# Fitting a nanobody to a helix and loop of a gamma-glutamylcyclotransferase family protein

A helix that exposes alanine and serine gives a binder little to grip, since these side chains are small and most backbone groups already hydrogen-bond within the helix. This site, on a gamma-glutamylcyclotransferase family protein from Desulfobulbaceae, combined such a surface with leucines, charged residues and a loop bearing a tryptophan. The binder was a nanobody of 112 residues.

Target sequence: MHYLVFVYGTLKKGFSNHRLLTGAEFVGAAQTLEKFAMYYSTGTPIVLKEEAVSPIFGELYRVDEKILAALDSLEGHPDWYRREQVDISVDDGGQGKRLETAWLYFSLDKRGMLVPSGKFLSEVEPQW

Starting nanobody: EVQLVESGGGLVQAGGSLRLSCVASGISISGNLMAWYRQPPGNERDWVATIKSDGTPYADSVKGRFTVSRDNAKNTLYLQMNSLEPEDTATYYCWDPDNLIWGQGTLVTVSS

Predicted complex (target, then binder):
């Protein structure tokens, strides 16, 4: 069984936790259709479901059940972060973009500073 | 040849304590992301706790009662379970998400 997972933070290519996606299929660069709020604190972004500031930008992956369990353990799902299905626009290398529904890990607690762009760019630099 | 082996399970009265061990062989768990899960009889596996370099999050149902630790010299992950309740009855599994390896599990039964 395979699952679509949208990642916006340290799981992205070139970031510290990307190794957990070893063996997953990179589908493409992606963004949420709905607006949410991204916050950043000390190398880690979070996304809050209940605040609408911007689309969230990231990457879409297709993962199997074992990789999904690895991501869930990283995020402490369901009590630390909770994944929910959201609508995603993805550019998978074809002509134009297409719509998918994918899992996104939402934080249950607000912390850090707002990232108005919805783009997590660096683990070591301010995001504004 | 990579294995995770849990031990320390058994029968315990409510209010009691147990310490579970997960010994890794064929890999080092030093500094790695590791987790504990549990599977109550007839149910799915539930996340219990994760130990990682920047914190140790716990499931709401075990916060304040369970503690995860590791001993890198012994290549062993621990789960200290205090104030046990009958709802803690489950098979407990060690999980290595980097290598995608589950342990074989150790049964904990908490009697009222």
């Amino acid at each position: 069984m395979h699952y679509l997972v949208f990642v916006y933070g340290t799981l992205k290519k070139g970031f510290s936790n990307h190794r957990l996606l070893t063996g997953a299929e990179f589908v493409g660069a992606a963004q949420t259709l709905e607006k949410f709020a991204m916050y950043y604190s000390t190398g880690t972004p979070i996304v809050l479901k209940e605040e609408a500031v911007s689309p969230i930008f990231g990457e879409l992956y297709r993962v199997d059940e074992k990789i999904l369990a690895a991501l869930d353990s990283l995020e402490g799902h369901p009590d630390w972060y909770r994944r929910e299905q959201v609508d995603i626009s993805v550019d998978d290398g074809g002509q134009g973009k297409r719509l998918e529904t994918a899992w996104l890990y939402f934080s249950l607690d607000k912390r850090g500073m707002l990232v108005p762009s919805g783009k997590f760019l660096s683990e070591v630099e301010p995001q504004w | 040849e990579v294995q995770l082996v849990e031990s320390g399970g058994g029968l315990v009265q409510a209010g009691g304590s147990l310490r579970l061990s997960c010994v890794a062989s064929g890999i080092s768990i030093s500094g790695n992301l590791m987790a504990w899960y549990r599977q109550p009889p007839g149910n799915e596996r539930d996340w219990v706790a994760t130990i990682k370099s920047d914190g140790t999050p716990y499931a709401d149902s075990v916060k304040g009662r369970f503690t995860v630790s590791r001993d890198n010299a012994k290549n062993t992950l621990y789960l200290q379970m205090n104030s046990l309740e009958p709802e803690d009855t489950a098979t407990y599994y060690c999980w290595d998400p980097d290598n995608l390896i589950w342990g074989q599990g150790t049964l904990v039964t908490v009697s009222s």

All structures and binding effects described here were computed, and however reasonable they seem, none was measured. Numbering runs sequentially along each chain and follows no antibody scheme. Each mutant carried one swap and was compared with the baseline, the best design up to that point.

## The CDRs around target S73

The swap T50→N, in CDR2, was predicted to weaken binding greatly. T50 had hydrogen-bonded to the backbone of target S73, and the mutant could not be placed reliably on the target. Asparagine can also donate a hydrogen bond, but its polar group sits farther out and may have missed the backbone.

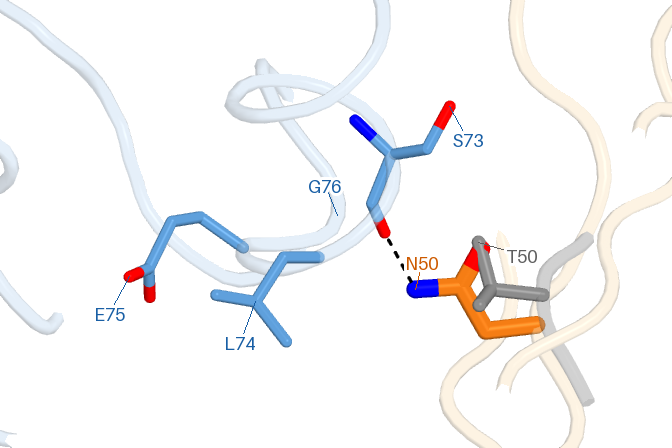
T50→N beside target S73, L74 and G76, with the old side chain in gray, the new one in orange and target residues in blue. These views use one predicted model apiece and draw its polar contacts as dashes; some don't hold up in repeat predictions, and the text doesn't count them.

In CDR1, L33→Y made the modelled interaction much weaker. Leucine had rested against target L20 and L74, whereas tyrosine left the complex without a convincing arrangement. A large ring with a polar tip probably suited this hydrocarbon patch poorly.

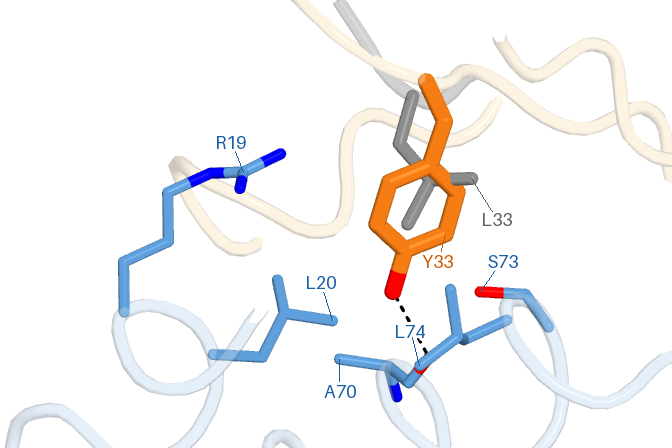
L33→Y with target R19, L20 and L74.

The CDR3 swap P97→V was predicted to be neutral, so proline stayed. Valine kept the contact with target A70 and also reached target S73, while nanobody Y37 went from packing against that serine to hydrogen-bonding with it. These changes brought no clear net gain.

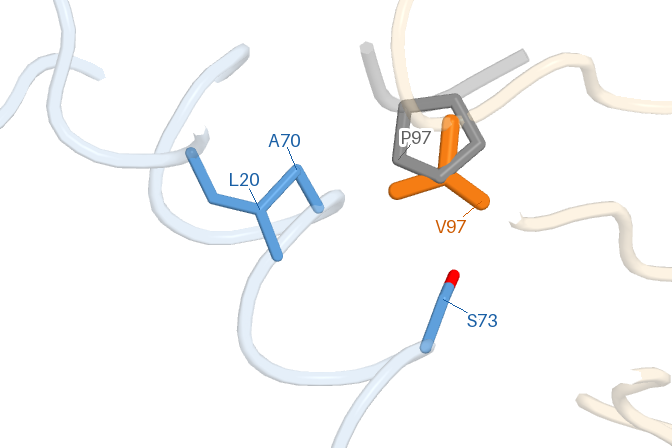
P97→V with target L20, A70 and S73.

L33→V left the modelled interaction about as strong as before and was not adopted. The shorter side chain still met target L74 but lost target L20, which suggested that the L20 contact was dispensable.

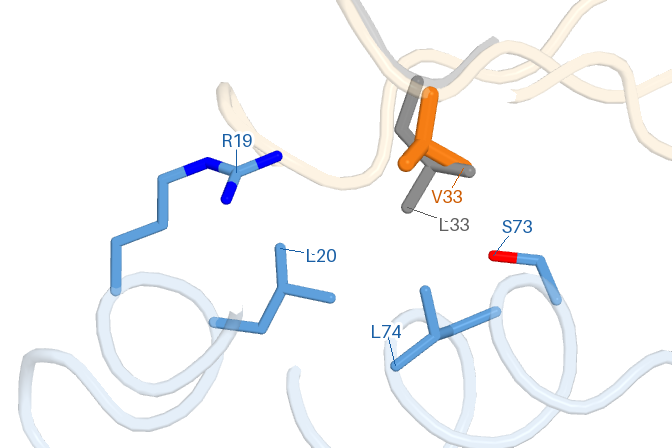
L33→V near target L20, S73 and L74.

W95→Y, in CDR3, was predicted to strengthen binding and entered the baseline. Tryptophan had covered target A69 and A70 and hydrogen-bonded to target S73. Tyrosine kept the alanine contacts, packed against the serine and hydrogen-bonded to the backbone of target A70. Alanines leave a helix backbone relatively accessible, and the smaller ring may have settled against it more comfortably.

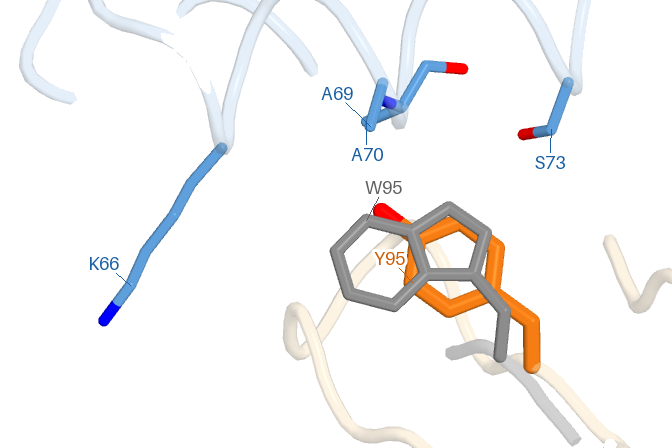
W95→Y against target K66, A69, A70 and S73.

## CDR2 by the target loop and CDR3 along the helix

The CDR2 mutant P57→S was predicted to destabilize the complex severely. Proline had lain against target W80, and with serine no dependable binding mode emerged. A proline ring packs well on an aromatic face and also restrains the backbone, so serine could have cost both packing and shape.

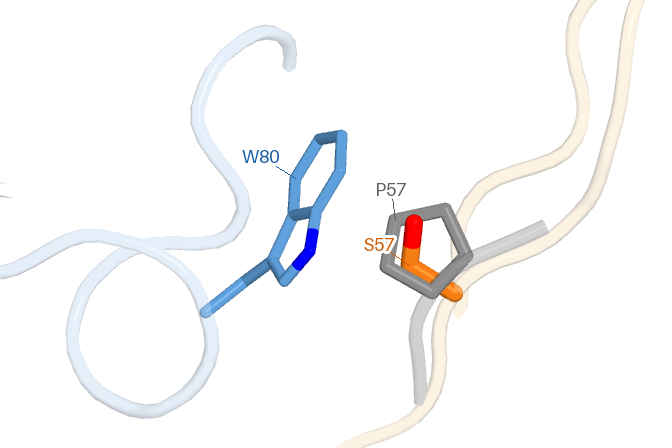
P57→S, overlaid on the baseline pose, with target W80.

P97→Y was predicted to be strongly deleterious. Proline had touched target A70, but the mutant had no trustworthy placement. A space that had accepted valine was probably too tight for an aromatic ring.

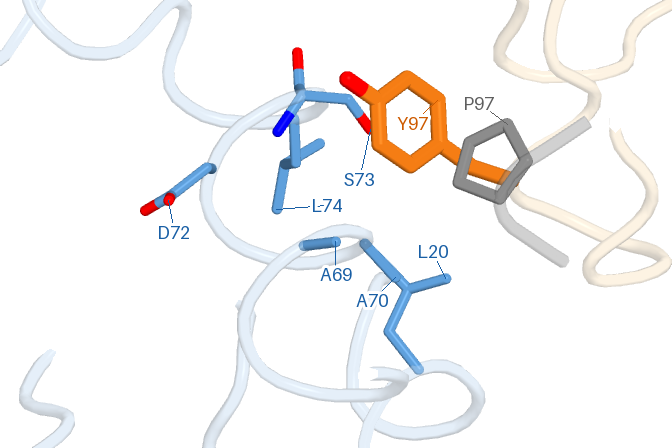
P97→Y, overlaid on the baseline pose, with target A70, S73 and L74.

With L100→V, farther along CDR3, the modelled interaction became much weaker. Both side chains packed against target K66, so the contacts did not explain the loss. Leucine may simply have covered more of the lysine's hydrocarbon stem.

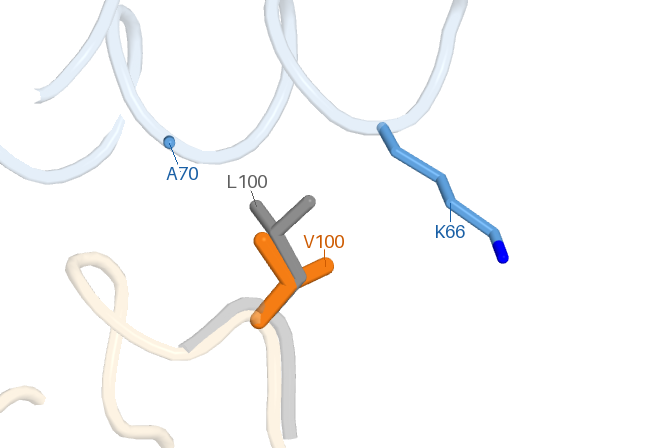
L100→V beside target K66 and A70.

Y95→I was predicted to weaken binding sharply. Tyrosine had spread across target A69, A70 and S73, while isoleucine gave no credible complex. A branched aliphatic side chain offers neither a flat face nor a hydrogen-bond donor, and either absence could have mattered.

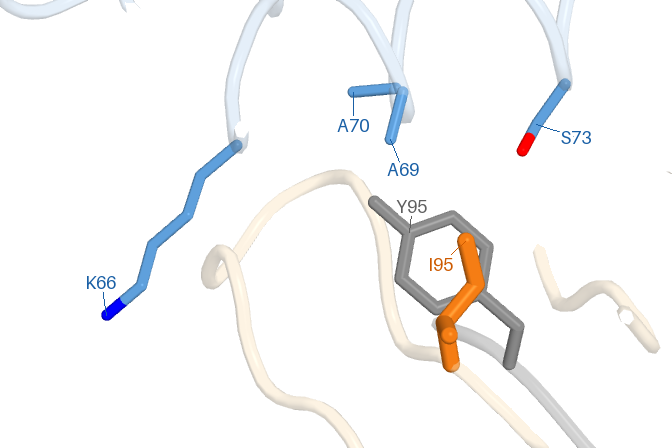
Y95→I with target A69, A70 and S73.

The swap T50→Y was predicted to destabilize the complex greatly. It removed the threonine that bonded to the backbone of target S73, and the nanobody's position became uncertain. Together with the asparagine mutant, this suggested that a polar group served here only on a short side chain.

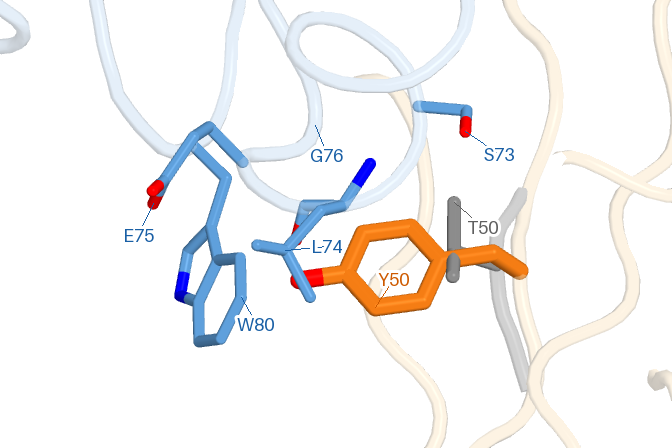
T50→Y, overlaid on the baseline pose, with target S73, G76 and W80.

L100→P was predicted to be highly deleterious. Where leucine had packed against target K66, proline only grazed it. Both replacements at this position were shorter than leucine, which pointed to a need for reach, although proline may also have distorted CDR3.

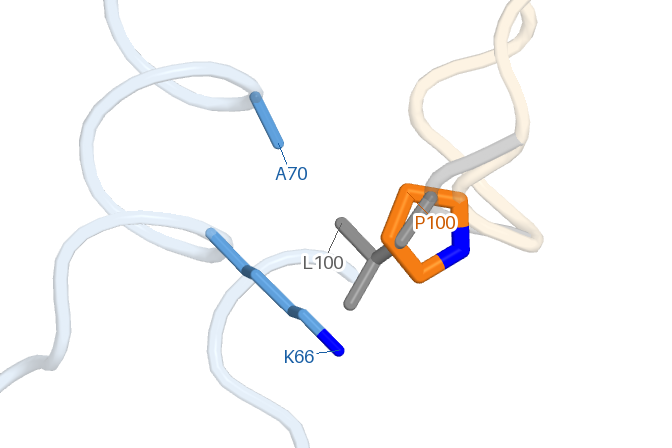
L100→P beside target K66 and A70.

P57→Y made the modelled interaction far weaker. Tyrosine might in principle have stacked on target W80, as proline had, but no reliable arrangement was found. Since a small polar residue and a large aromatic one had both fared badly, proline's particular shape or rigidity seemed to matter.

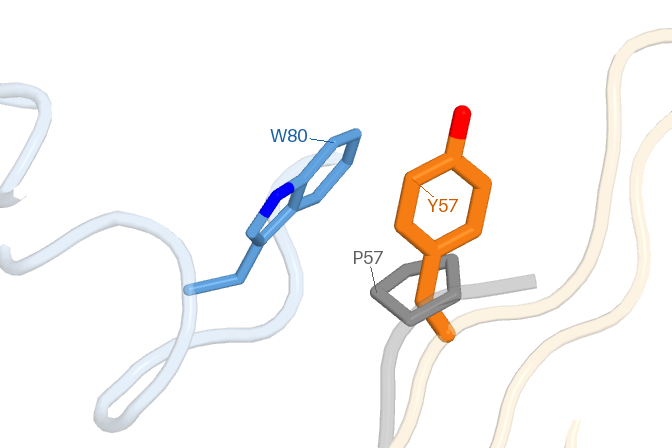
P57→Y, overlaid on the baseline pose, with target W80.

## The patch around target R19 and L20

L33→F was predicted to weaken binding. Phenylalanine retained target L20 and L74 and added target S73, so no missing contact accounted for the result. With valine tolerated and tyrosine strongly disfavored, crowding by the ring was a reasonable inference. Touching more residues did not guarantee a better fit.

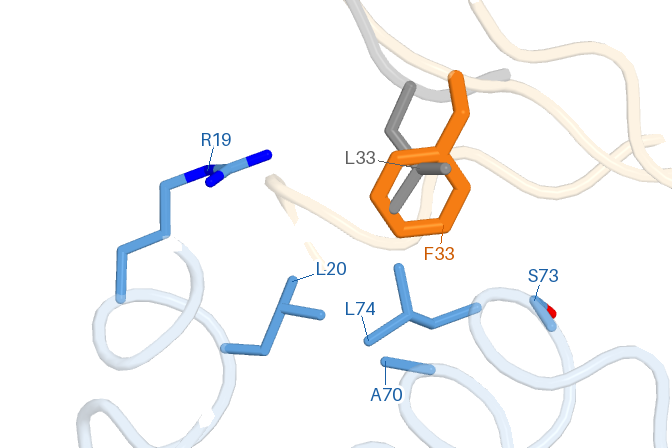
L33→F among target L20, S73 and L74.

The CDR3 charge reversal D98→R was predicted to be severely deleterious. Aspartate had packed against target R19 and formed a salt bridge with it, and the mutant lacked a well-defined bound position. The likely cause was that an attraction had been replaced by repulsion between arginines, perhaps made worse by the added bulk.

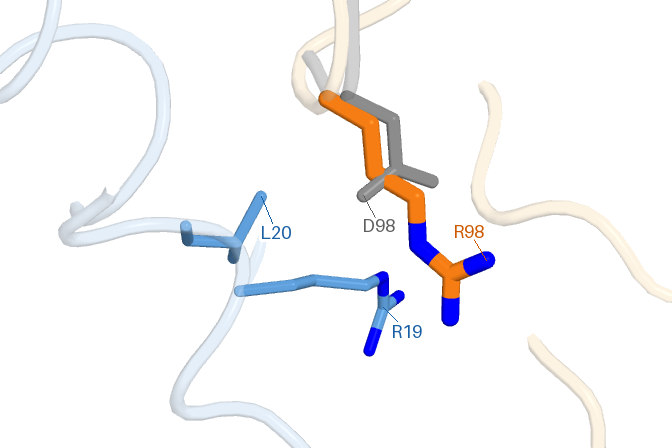
D98→R, overlaid on the baseline pose, with target R19 and L20.

## The helix end at target L74 and the face around A70

K52→R, in CDR2, was predicted to stabilize the complex and joined Y95 in the baseline. Arginine hydrogen-bonded to the backbone of target L74 and packed against target W80, just as lysine had in the preceding baseline. Its flat guanidinium group may have been better suited to meeting both a carbonyl at a helix end and an aromatic ring.

Contacts also shifted elsewhere. Nanobody Y37 exchanged its packing on target S73 for hydrogen bonds to that serine and to the backbone of target A69, and nanobody T50 gained packing on the serine. Nanobody Y95 lost its contact with target S73 and its bond to target A70. The benefit could therefore have come partly from a wider resettling of the interface.

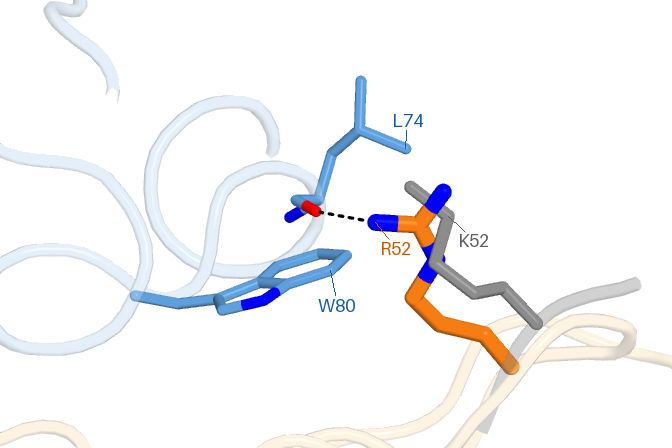
K52→R with target L74 and W80.

The modelled interaction got weaker with P97→M. Methionine extended beyond target A70 to target S73 and L74, but nanobody Y37 and Y95 lost their hydrogen bonds to the backbones of target A69 and K66, respectively, and nanobody L100 lost target I67. In return, nanobody Y95 regained its bond to target A70, and nanobody Y37 and W47 gained packing on target S73 and D79. The longer side chain seemed to have pushed its neighbors into a poorer arrangement.

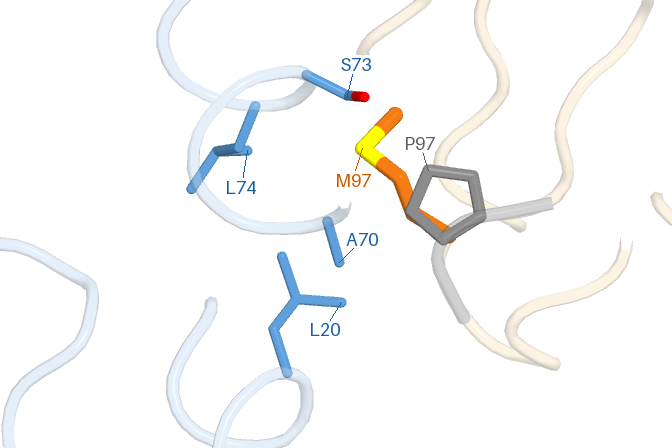
P97→M with target A70, S73 and L74.

Y95→T was predicted to weaken binding greatly. In this baseline, tyrosine lay over target A69 and A70 and bonded to the backbone of target K66, whereas the threonine mutant could not be positioned with any certainty. Threonine kept a hydroxyl but was probably too short to deliver it or, like isoleucine, to replace the ring.

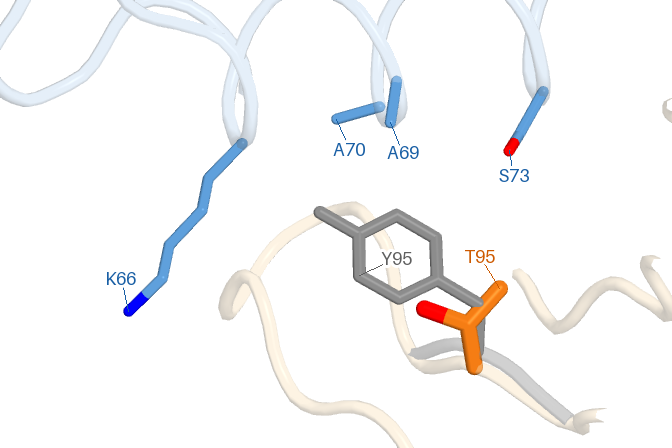
Y95→T, overlaid on the baseline pose, with target K66, A69 and A70.

R52→Q was predicted to destabilize the complex strongly. Glutamine preserved the hydrogen bond to the backbone of target L74 but lost target W80, and new packing of nanobody D98 on target R19 did not compensate. The hydrogen bond alone was apparently insufficient. Lysine and arginine both offered length and a positive charge beside the tryptophan, and this mutant did not separate those properties.

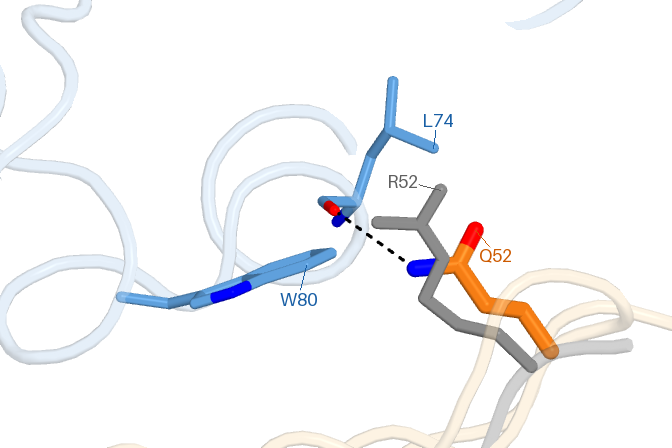
R52→Q with target L74 and W80.

P97→A was predicted to be beneficial and was kept. Alanine touched target A70, as proline had, and nanobody L33 gained a contact with target S73. A small residue may have allowed a closer approach to the helix, in keeping with the neutral valine and the unfavorable methionine and tyrosine, although those swaps were not all made on the same baseline.

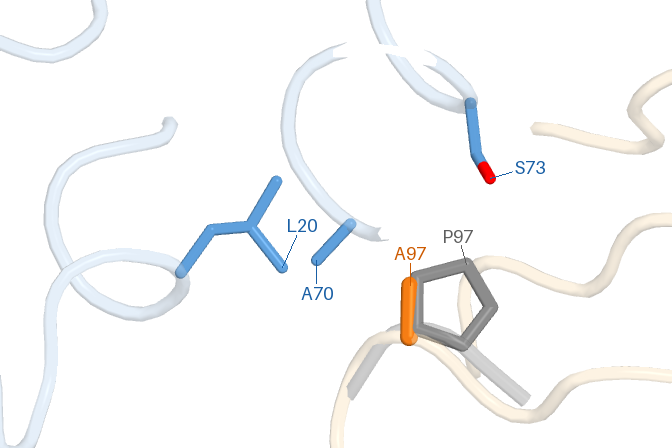
P97→A with target L20, A70 and S73.

## The interface as a whole

The best design combined K52→R, W95→Y and P97→A. Its modelled interaction was much stronger than that of the starting nanobody, and its interface was predicted with confidence.

Final nanobody: EVQLVESGGGLVQAGGSLRLSCVASGISISGNLMAWYRQPPGNERDWVATIRSDGTPYADSVKGRFTVSRDNAKNTLYLQMNSLEPEDTATYYCYDADNLIWGQGTLVTVSS

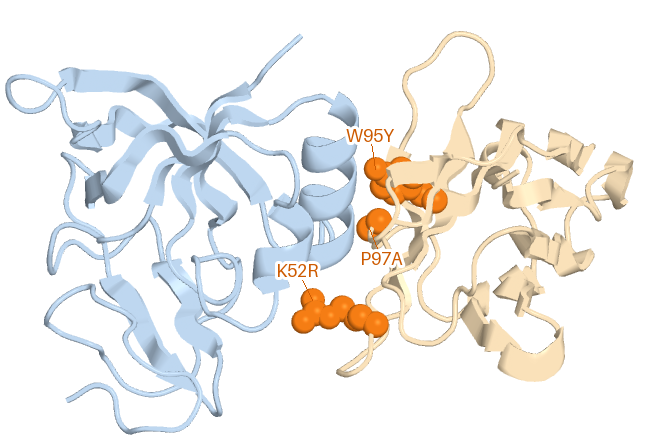
The final complex, with the target in pale blue, the nanobody in pale orange and the changed side chains R52, Y95 and A97 as orange spheres.

Along the target helix, the predictions favored an aromatic ring at nanobody position 95, preferably tyrosine, over target A69 and A70. They paired it with a small alanine at 97 and a leucine at 100 long enough to cover target K66. In CDR2 they favored threonine at 50 for the backbone of target S73, arginine at 52 to span target L74 and W80, and proline at 57 against that tryptophan. Position 33 was best left aliphatic beside target L74, and position 98 acidic opposite target R19. Framework residues Y37, W47, D60 and W102 also touched the target but were never varied.

The predictions disfavored bulk at nanobody positions 33, 50 and 97, shorter side chains at 52 and 100, loss of the ring at 95 or the proline at 57, and a positive charge at 98. Close fit appeared to matter more on this surface than reaching additional target residues.